# Reshaping a nanobody against VacJ

Our target was VacJ, a protein from Pseudomonadota, or possibly one domain of it.

Target sequence: MYEINRSLAIIKPKQQFQEWLATCIDPAPDVTLEELRKDATALLIPEFDDEESALQFVYSNFGALFERELEDWVVDESLWPASRSLKLFKEWFDIEIHSMVTDMVEDDFANMQVPSLSLH

Starting nanobody: EVQLVESGGGLVQPGGSLRLSCTTSTSFSRRFITGWYRQAPGKQRELVASITSYGRTEYADSMKGRFTISRDNARNTVFLEMNNLTTEDTAVYYCNAEWVLFNIPIGSYWGQGTQVTVSS

Computed backbone of the complex, before any changes:
């Protein structure tokens, strides 16, 4: 069991994300917002002294994170919102921060580099 | 809109092999599970095999060891390699693509099907 020098951020979709997803799928999926939020994306982030600092780290990367969340469900970029501002990101997602993370696996991570996305 | 196009079906003798292909109109997302189902006359459609975007596979118990599912993400193609075929494998084979949440489908798309006939 390992203590790691990372905290955790959860990108939890809000109603606007669910509504957008329903416009991309025909027929619309029979999934609740609660169900989407239960299986939300988890990010390892640096450790921070307080929640506000961790949130600012996440928000400073909002463009790439927004695209990643959209691509996770819909790869056709013509269906993505054309304007992906920080304001829109906050309207579509809640960010939940957890300061304590324990790795129960003693082996090293198997890592794959994610291809670079356009960032602001 | 997701579109799926199957190919590779046909007539084969018992003990023979076939390779089915399914090309999708879009790149596979991380939540996207693709697979093969089959339906023999008078029977319900049944899962044959499925594969996730990261390569995790699942097989129906009766197909294990004879059938292999694989994918080529660069070509948006999923393959079903079928070996040691018997007359009981005669069916229409359908390509399927689903978005899932903890293996609960929230959207499902089907190809038109390709006939496989195993006959001596």
């Amino acid at each position: 069991m390992y203590e790691i020098n990372r905290s955790l951020a959860i990108i939890k979709p809000k109603q606007q994300f669910q509504e957008w997803l329903a416009t991309c799928i025909d027929p619309a999926p029979d999934v609740t917002l609660e169900e989407l939020r239960k299986d939300a994306t988890a990010l390892l982030i640096p450790e921070f002294d307080d929640e506000e600092s961790a949130l600012q780290f996440v928000y400073s990367n909002f463009g790439a994170l927004f695209e990643r969340e959209l691509e996770d469900w819909v790869v056709d970029e013509s269906l993505w919102p054309a304007s992906r501002s920080l304001k829109l990101f906050k309207e579509w997602f809640d960010i939940e921060i957890h300061s304590m993370v324990t790795d129960m696996v003693e082996d090293d991570f198997a890592n794959m580099q994610v291809p670079s996305l356009s960032l602001h | 809109e997701v579109q799926l196009v199957e190919s590779g079906g046909g007539l084969v003798q018992p003990g023979g092999s076939l390779r089915l292909s399914c090309t999708t109109s879009t790149s596979f997302s991380r939540r996207f599970i693709t697979g093969w189902y089959r339906q023999a006359p008078g029977k319900q459609r049944e899962l044959v095999a499925s594969i996730t975007s990261y390569g995790r596979t699942e097989y129906a118990d009766s197909m294990k060891g004879r059938f292999t599912i694989s994918r080529d993400n660069a070509r948006n193609t999923v393959f079903l390699e079928m070996n040691n075929l018997t007359t009981e494998d005669t069916a229409v084979y359908y390509c399927n693509a689903e978005w899932v949440l903890f293996n609960i489908p929230i959207g499902s798309y089907w190809g038109q099907g390709t006939q496989v006939t195993v006959s001596s």

The site combined helical residues, including E35, L36, D72 and W73, with loop residues, including I25 to V31, D39 and V75. It was largely acidic, with hydrophobic patches, and the nanobody met it through CDR1 and CDR3. Numbering ran sequentially along each chain, without an antibody scheme.

All structures and binding effects were computed, and would need experiments to confirm them. Each design was made from the best so far, the working design, and compared with it.

## 1. S27T, L101F and Y109F

We begin with three binder mutations. S27 in CDR1 rested on target V75. In CDR3, L101 lay against target E35, L36, D39 and W73, while Y109 grazed I25. The combination was expected to lower affinity. No reliable pose emerged. Phenylalanine may have crowded the space around position 101, but no mutation was isolated.

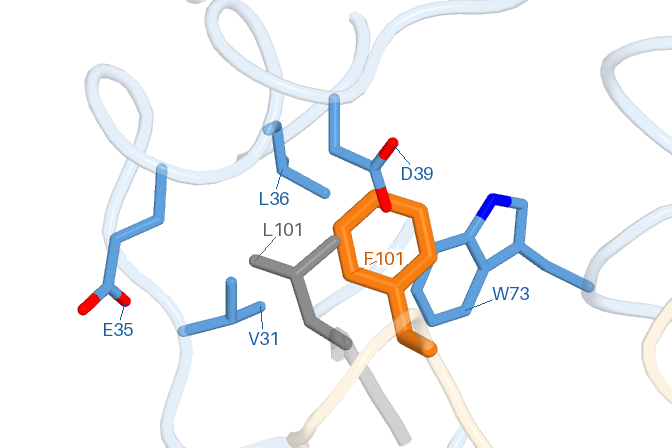
L101F beside target E35, L36, D39 and W73, with the old side chain gray, the new one orange and target residues blue. These views use one predicted model apiece and draw its polar contacts as dashes; a bond that most other predictions lack is treated as absent in the text.

## 2. R31W, L101N and G107Y

Binder R31, in CDR1, formed a salt bridge with target D39, hydrogen-bonded backbone to backbone with D72, and leaned on D72 and W73. L101 held its patch beside target L36, and G107 in CDR3 had no steady contact. Our model estimated that these mutations diminished binding, and it could not place the nanobody confidently. Losing a positive charge or a hydrophobic contact could each have contributed.

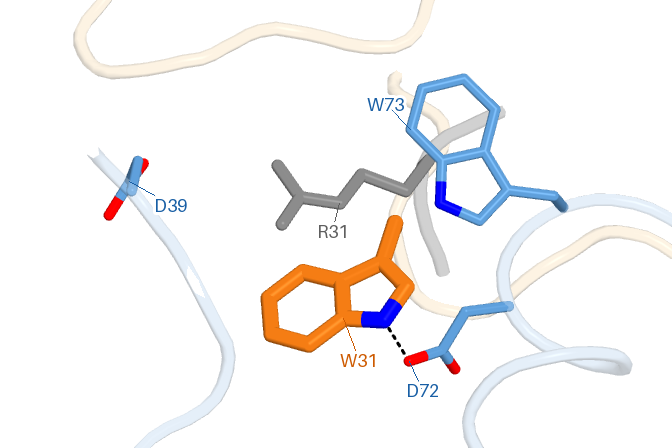
R31W beside target D39, D72 and W73.

## 3. R31N

Here only the binder arginine between target D39 and D72 changed. Relative to the working design, R31N probably bound worse, according to the prediction. Its pose was uncertain. Short, neutral asparagine presumably could neither complement these acids nor stretch along W73.

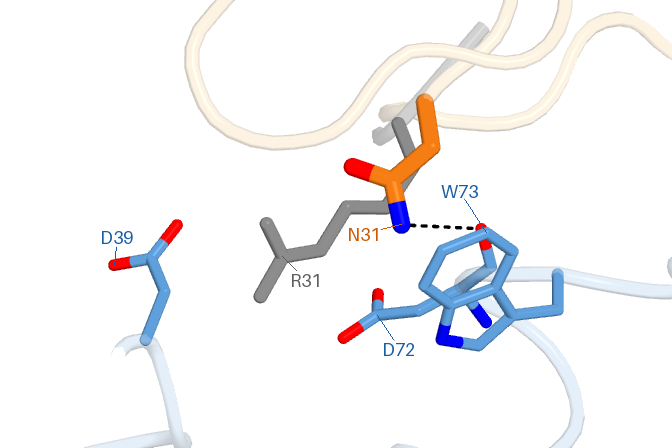
R31N beside target D39, D72 and W73.

## 4. S29W

Binder S29, in CDR1, hydrogen-bonded to the backbone of target D72 and touched W73. S29W was expected to lower affinity, and gave no dependable pose. A serine so close to the target backbone likely left little room for an indole ring.

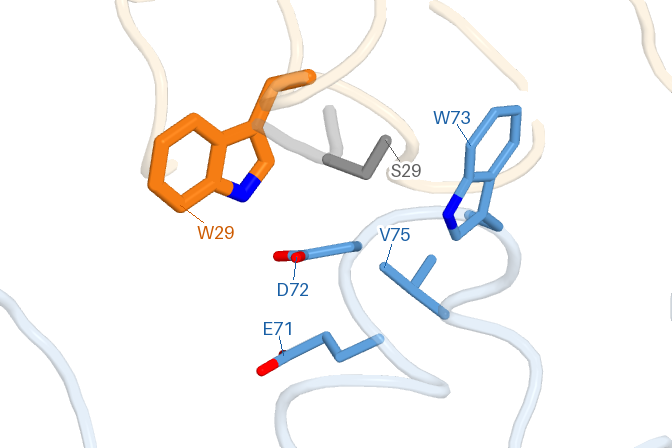
S29W beside target E71, D72, W73 and V75.

## 5. S29Y

The same serine, against target D72 and W73, now became tyrosine. Our model estimated that this diminished binding. Again the placement was unresolved. Tyrosine retained a hydroxyl, but at the end of a bulky ring, probably too far out to replace serine's hydrogen bond.

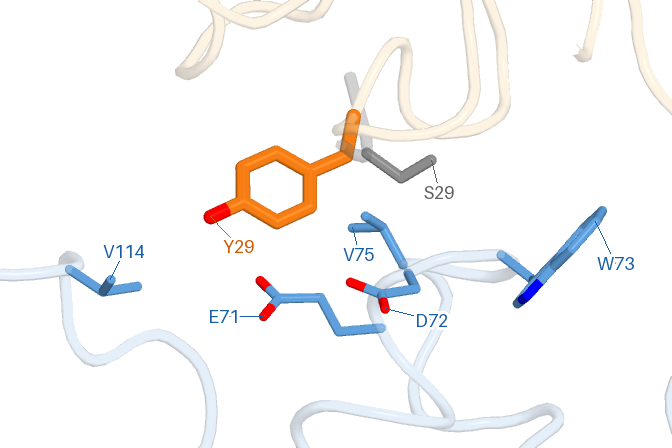
S29Y beside target E71, D72, W73 and V75.

## 6. S29I, L101G and Y109M

These mutations replaced the binder's serine at target D72, its leucine beside L36 and its tyrosine near I25. The prediction was that this design probably bound worse than the working design. It had no trustworthy pose. Isoleucine lacked a hydroxyl and glycine removed leucine's packing surface, so either could have been responsible.

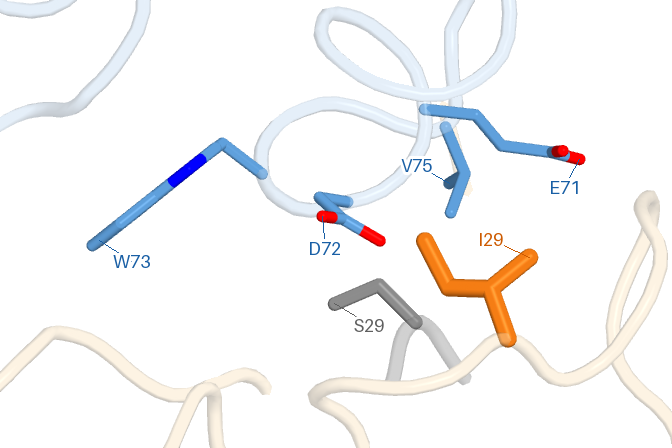
S29I beside target E71, D72, W73 and V75.

## 7. S29N, R31S and I106L

Binder S29 and R31 both contacted target D72 and W73, while I106 in CDR3 nestled against V31 and W73. Together, the mutations were expected to lower affinity. The complex could not be modelled confidently. Another short, neutral residue at 31 might have sufficed to explain this, leaving the other two mutations unjudged.

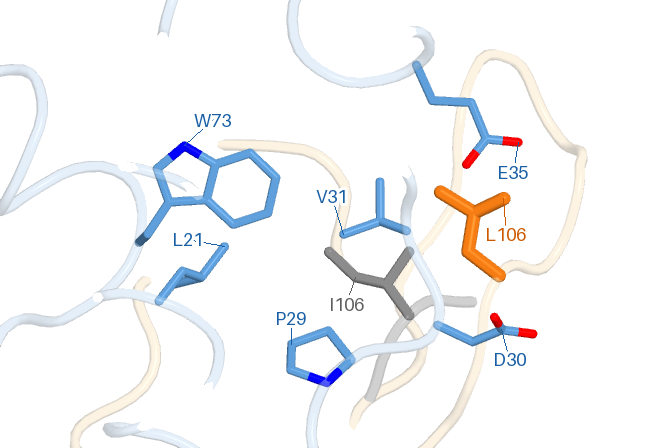
I106L beside target P29, D30, V31 and W73.

## 8. R30K, R31W and W99F

In CDR1, binder R30 paired with target D72 while sitting near the like-charged R68, and R31 paired with D39. W99 in CDR3 covered target I25 and W73. Our model estimated that the mutations diminished binding, with no convincing pose. Lysine kept the charge at 30 and phenylalanine kept a ring at 99, making R31W a plausible, unproven cause.

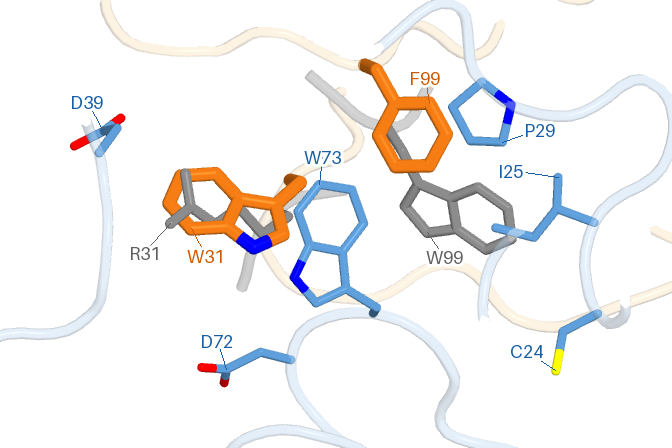
R31W and W99F beside target I25, D39, D72 and W73.

## 9. F102G

Binder F102, in CDR3, lay against target D39. F102G was predicted to bind about the same as the working design, and was not kept. The glycine backbone hydrogen-bonded to D39, and binder R30 gained a backbone hydrogen bond with D72. The ring apparently added little against an acid, or the new bonds offset its loss.

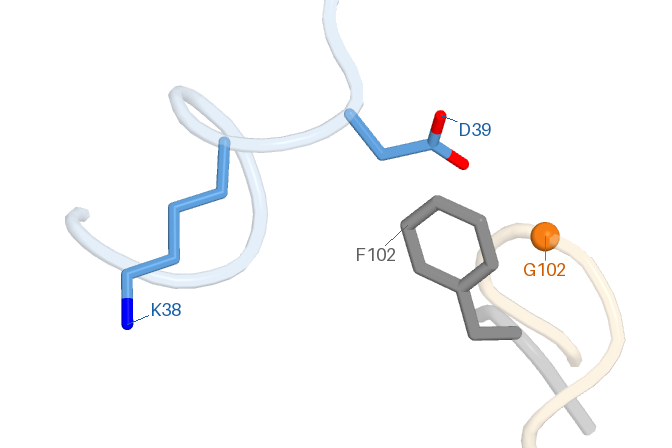
F102G beside target K38 and D39.

## 10. I106V

Binder I106, against target V31 and W73, was shortened by one carbon. I106V was expected to raise affinity, and became the working design. Valine kept those contacts and added a backbone-to-backbone hydrogen bond with target D30, while binder R30 gained one with D72. The smaller side chain may have let the loop settle closer.

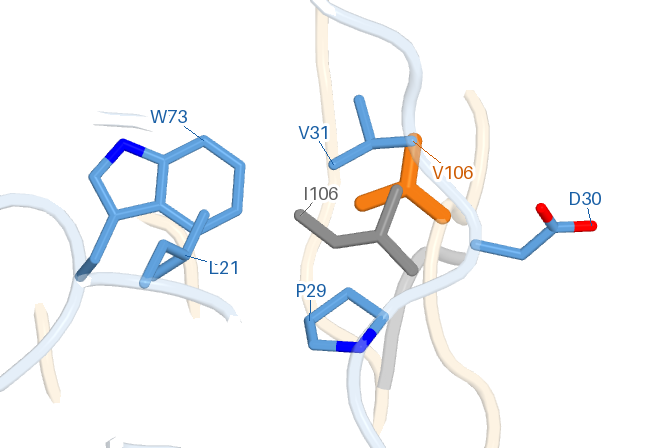
I106V beside target P29, D30, V31 and W73.

## 11. I33L

Binder I33, in CDR1, had no lasting contact with VacJ. Our model estimated that I33L left binding essentially unchanged, and it was not carried forward. Leucine also stayed clear of the target, so exchanging these similar side chains presumably mattered little.

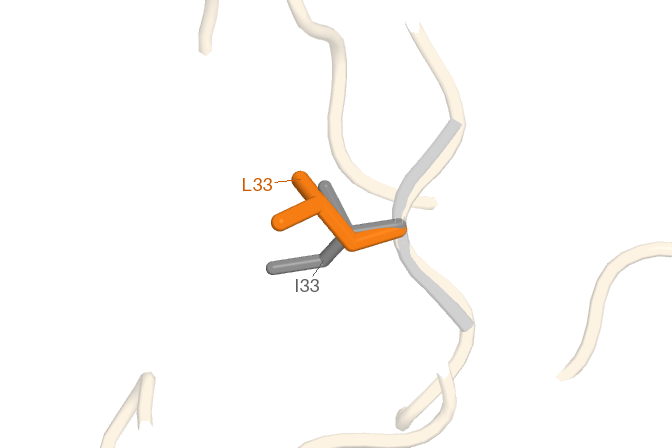
I33L, with no target residue close enough to be drawn.

## 12. R31K, I104R and G107V

Binder R31 still bridged to target D39. In CDR3, I104 had no steady contact and G107 only brushed target P29. In the prediction, this combination probably bound better, and it became the working design.

K31 lost the bonds to target D39 but kept its hold on D72 and W73. R104 formed a salt bridge with target E35 and a hydrogen bond to the D30 backbone. V107 settled onto target I25 and P27, and binder V106 extended onto P29 and D30. Meanwhile, binder V2 lost its bond to D26, and Y109 let go of P27. The added charge pairing and hydrophobic packing likely outweighed the losses, though no single mutation could take the credit.

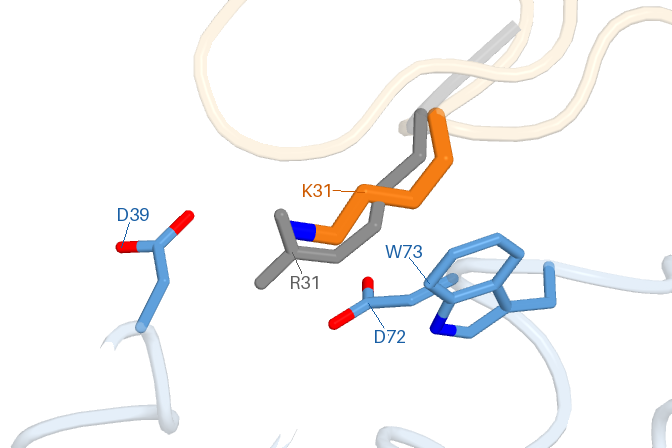
R31K beside target D39, D72 and W73.

## 13. S53G

Binder S53, in CDR2, made no steady target contact. S53G was expected to raise affinity, and was carried forward. Glycine made none either, so the contacts did not explain the gain.

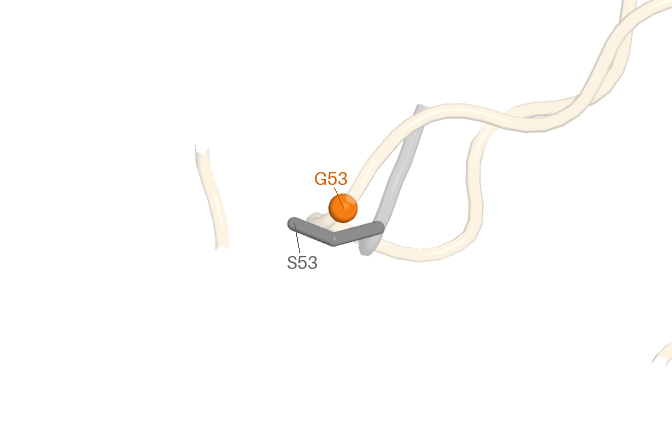
S53G, with no target residue close enough to be drawn.

## 14. F32M, E58N and W99Y

Binder F32 in CDR1 and E58 in CDR2 lacked stable target contacts. W99 packed against target I25 and W73, and by now hydrogen-bonded to the W73 backbone. Our model estimated that the mutations boosted binding, and all three entered the working design.

Y99 kept the packing without the hydrogen bond, M32 and N58 stayed off the target, and binder R30 gained a salt bridge with target E71. Removing a negative charge may have suited this acidic partner, but the individual effects were not separated.

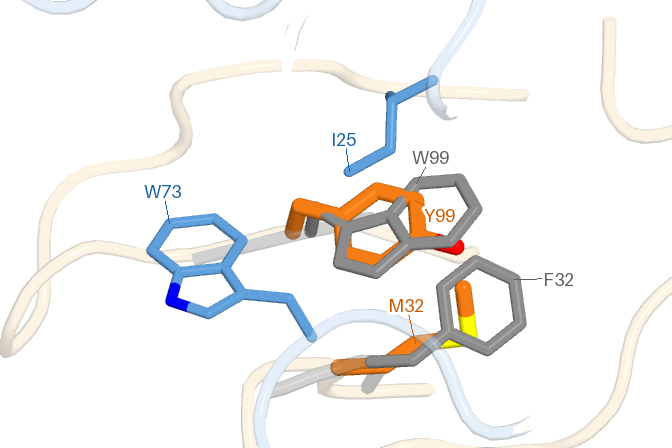
W99Y and F32M, with target I25 and W73.

## 15. S27V, Y99D and L101D

Binder S27 touched target V75, while Y99 and L101 both pressed on W73, with L101 also beside E35 and D39. Relative to the working design, this one was predicted to bind far worse. No reliable pose remained. The aspartates probably stripped away hydrophobic packing and brought negative charge up against the target's acids.

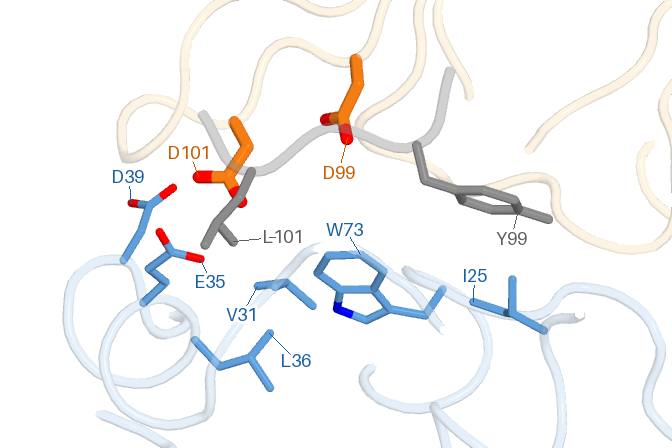
L101D and Y99D beside target I25, E35, L36, D39 and W73.

## 16. S27R, S29G and Y109D

Binder S27 rested on target V75, S29 hydrogen-bonded to the D72 and W73 backbones, and Y109 now packed on D26 and bonded to its backbone. The mutations were expected to lower affinity greatly.

R27 still touched V75, but G29 only skimmed target E71, D72 and V75, and D109 made no steady contact. Binder F102 gained packing on D39, whereas L101 slipped off L36 and W73, and V106 off P29. Losing serine's hydrogen bonds and putting an acid near D26 may together have loosened the interface.

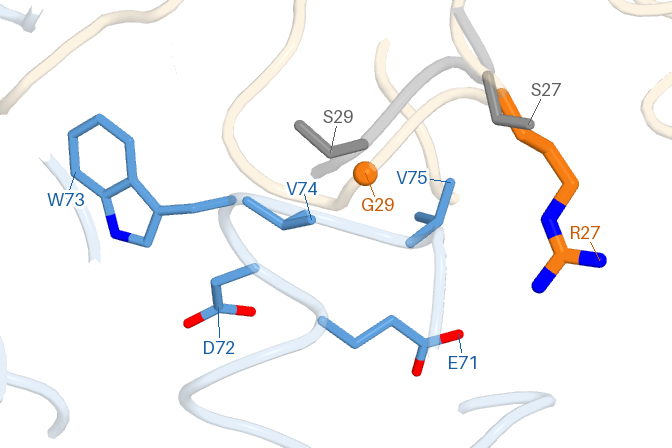
S29G and S27R beside target E71, D72, W73 and V75.

## What VacJ wanted from a binder

Design 14 was the best overall, with a confidently modelled interface and far better predicted binding than the start. It carried R31K, F32M, S53G, E58N, W99Y, I104R, I106V and G107V.

Final nanobody: EVQLVESGGGLVQPGGSLRLSCTTSTSFSRKMITGWYRQAPGKQRELVASITGYGRTNYADSMKGRFTISRDNARNTVFLEMNNLTTEDTAVYYCNAEYVLFNRPVVSYWGQGTQVTVSS

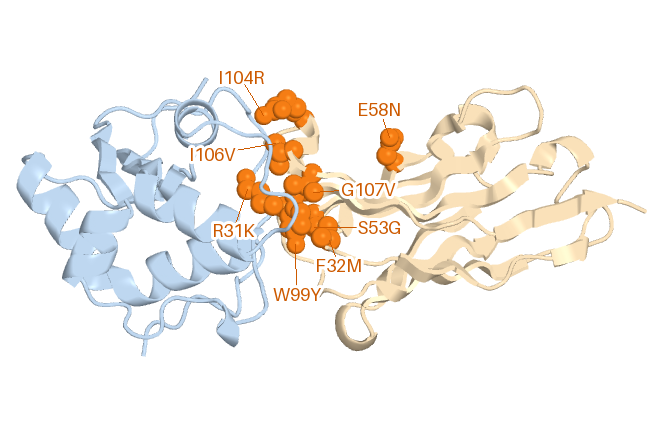
The final complex, with the target pale blue, the binder pale orange and the mutated side chains as orange spheres.

The predictions favored a hydrophobic cluster around target W73 and its neighbors: an aromatic residue at binder position 99, leucine at 101, valine at 106, and valine at 107 reaching I25 and P27. Around this they favored long, positive side chains, with binder R30 facing E71 and D72, lysine or arginine at 31 along D72 and W73, and R104 facing E35. Small, hydrogen-bonding S29 fitted against the target backbone, and Y109 lay on D26. Position 102 tolerated losing its ring.

The predictions argued most directly against bulky rings at binder position 29 and a short, neutral residue at 31. With less certainty, because those mutations came in groups, they also argued against replacing L101 or placing acids at 99, 101 or 109.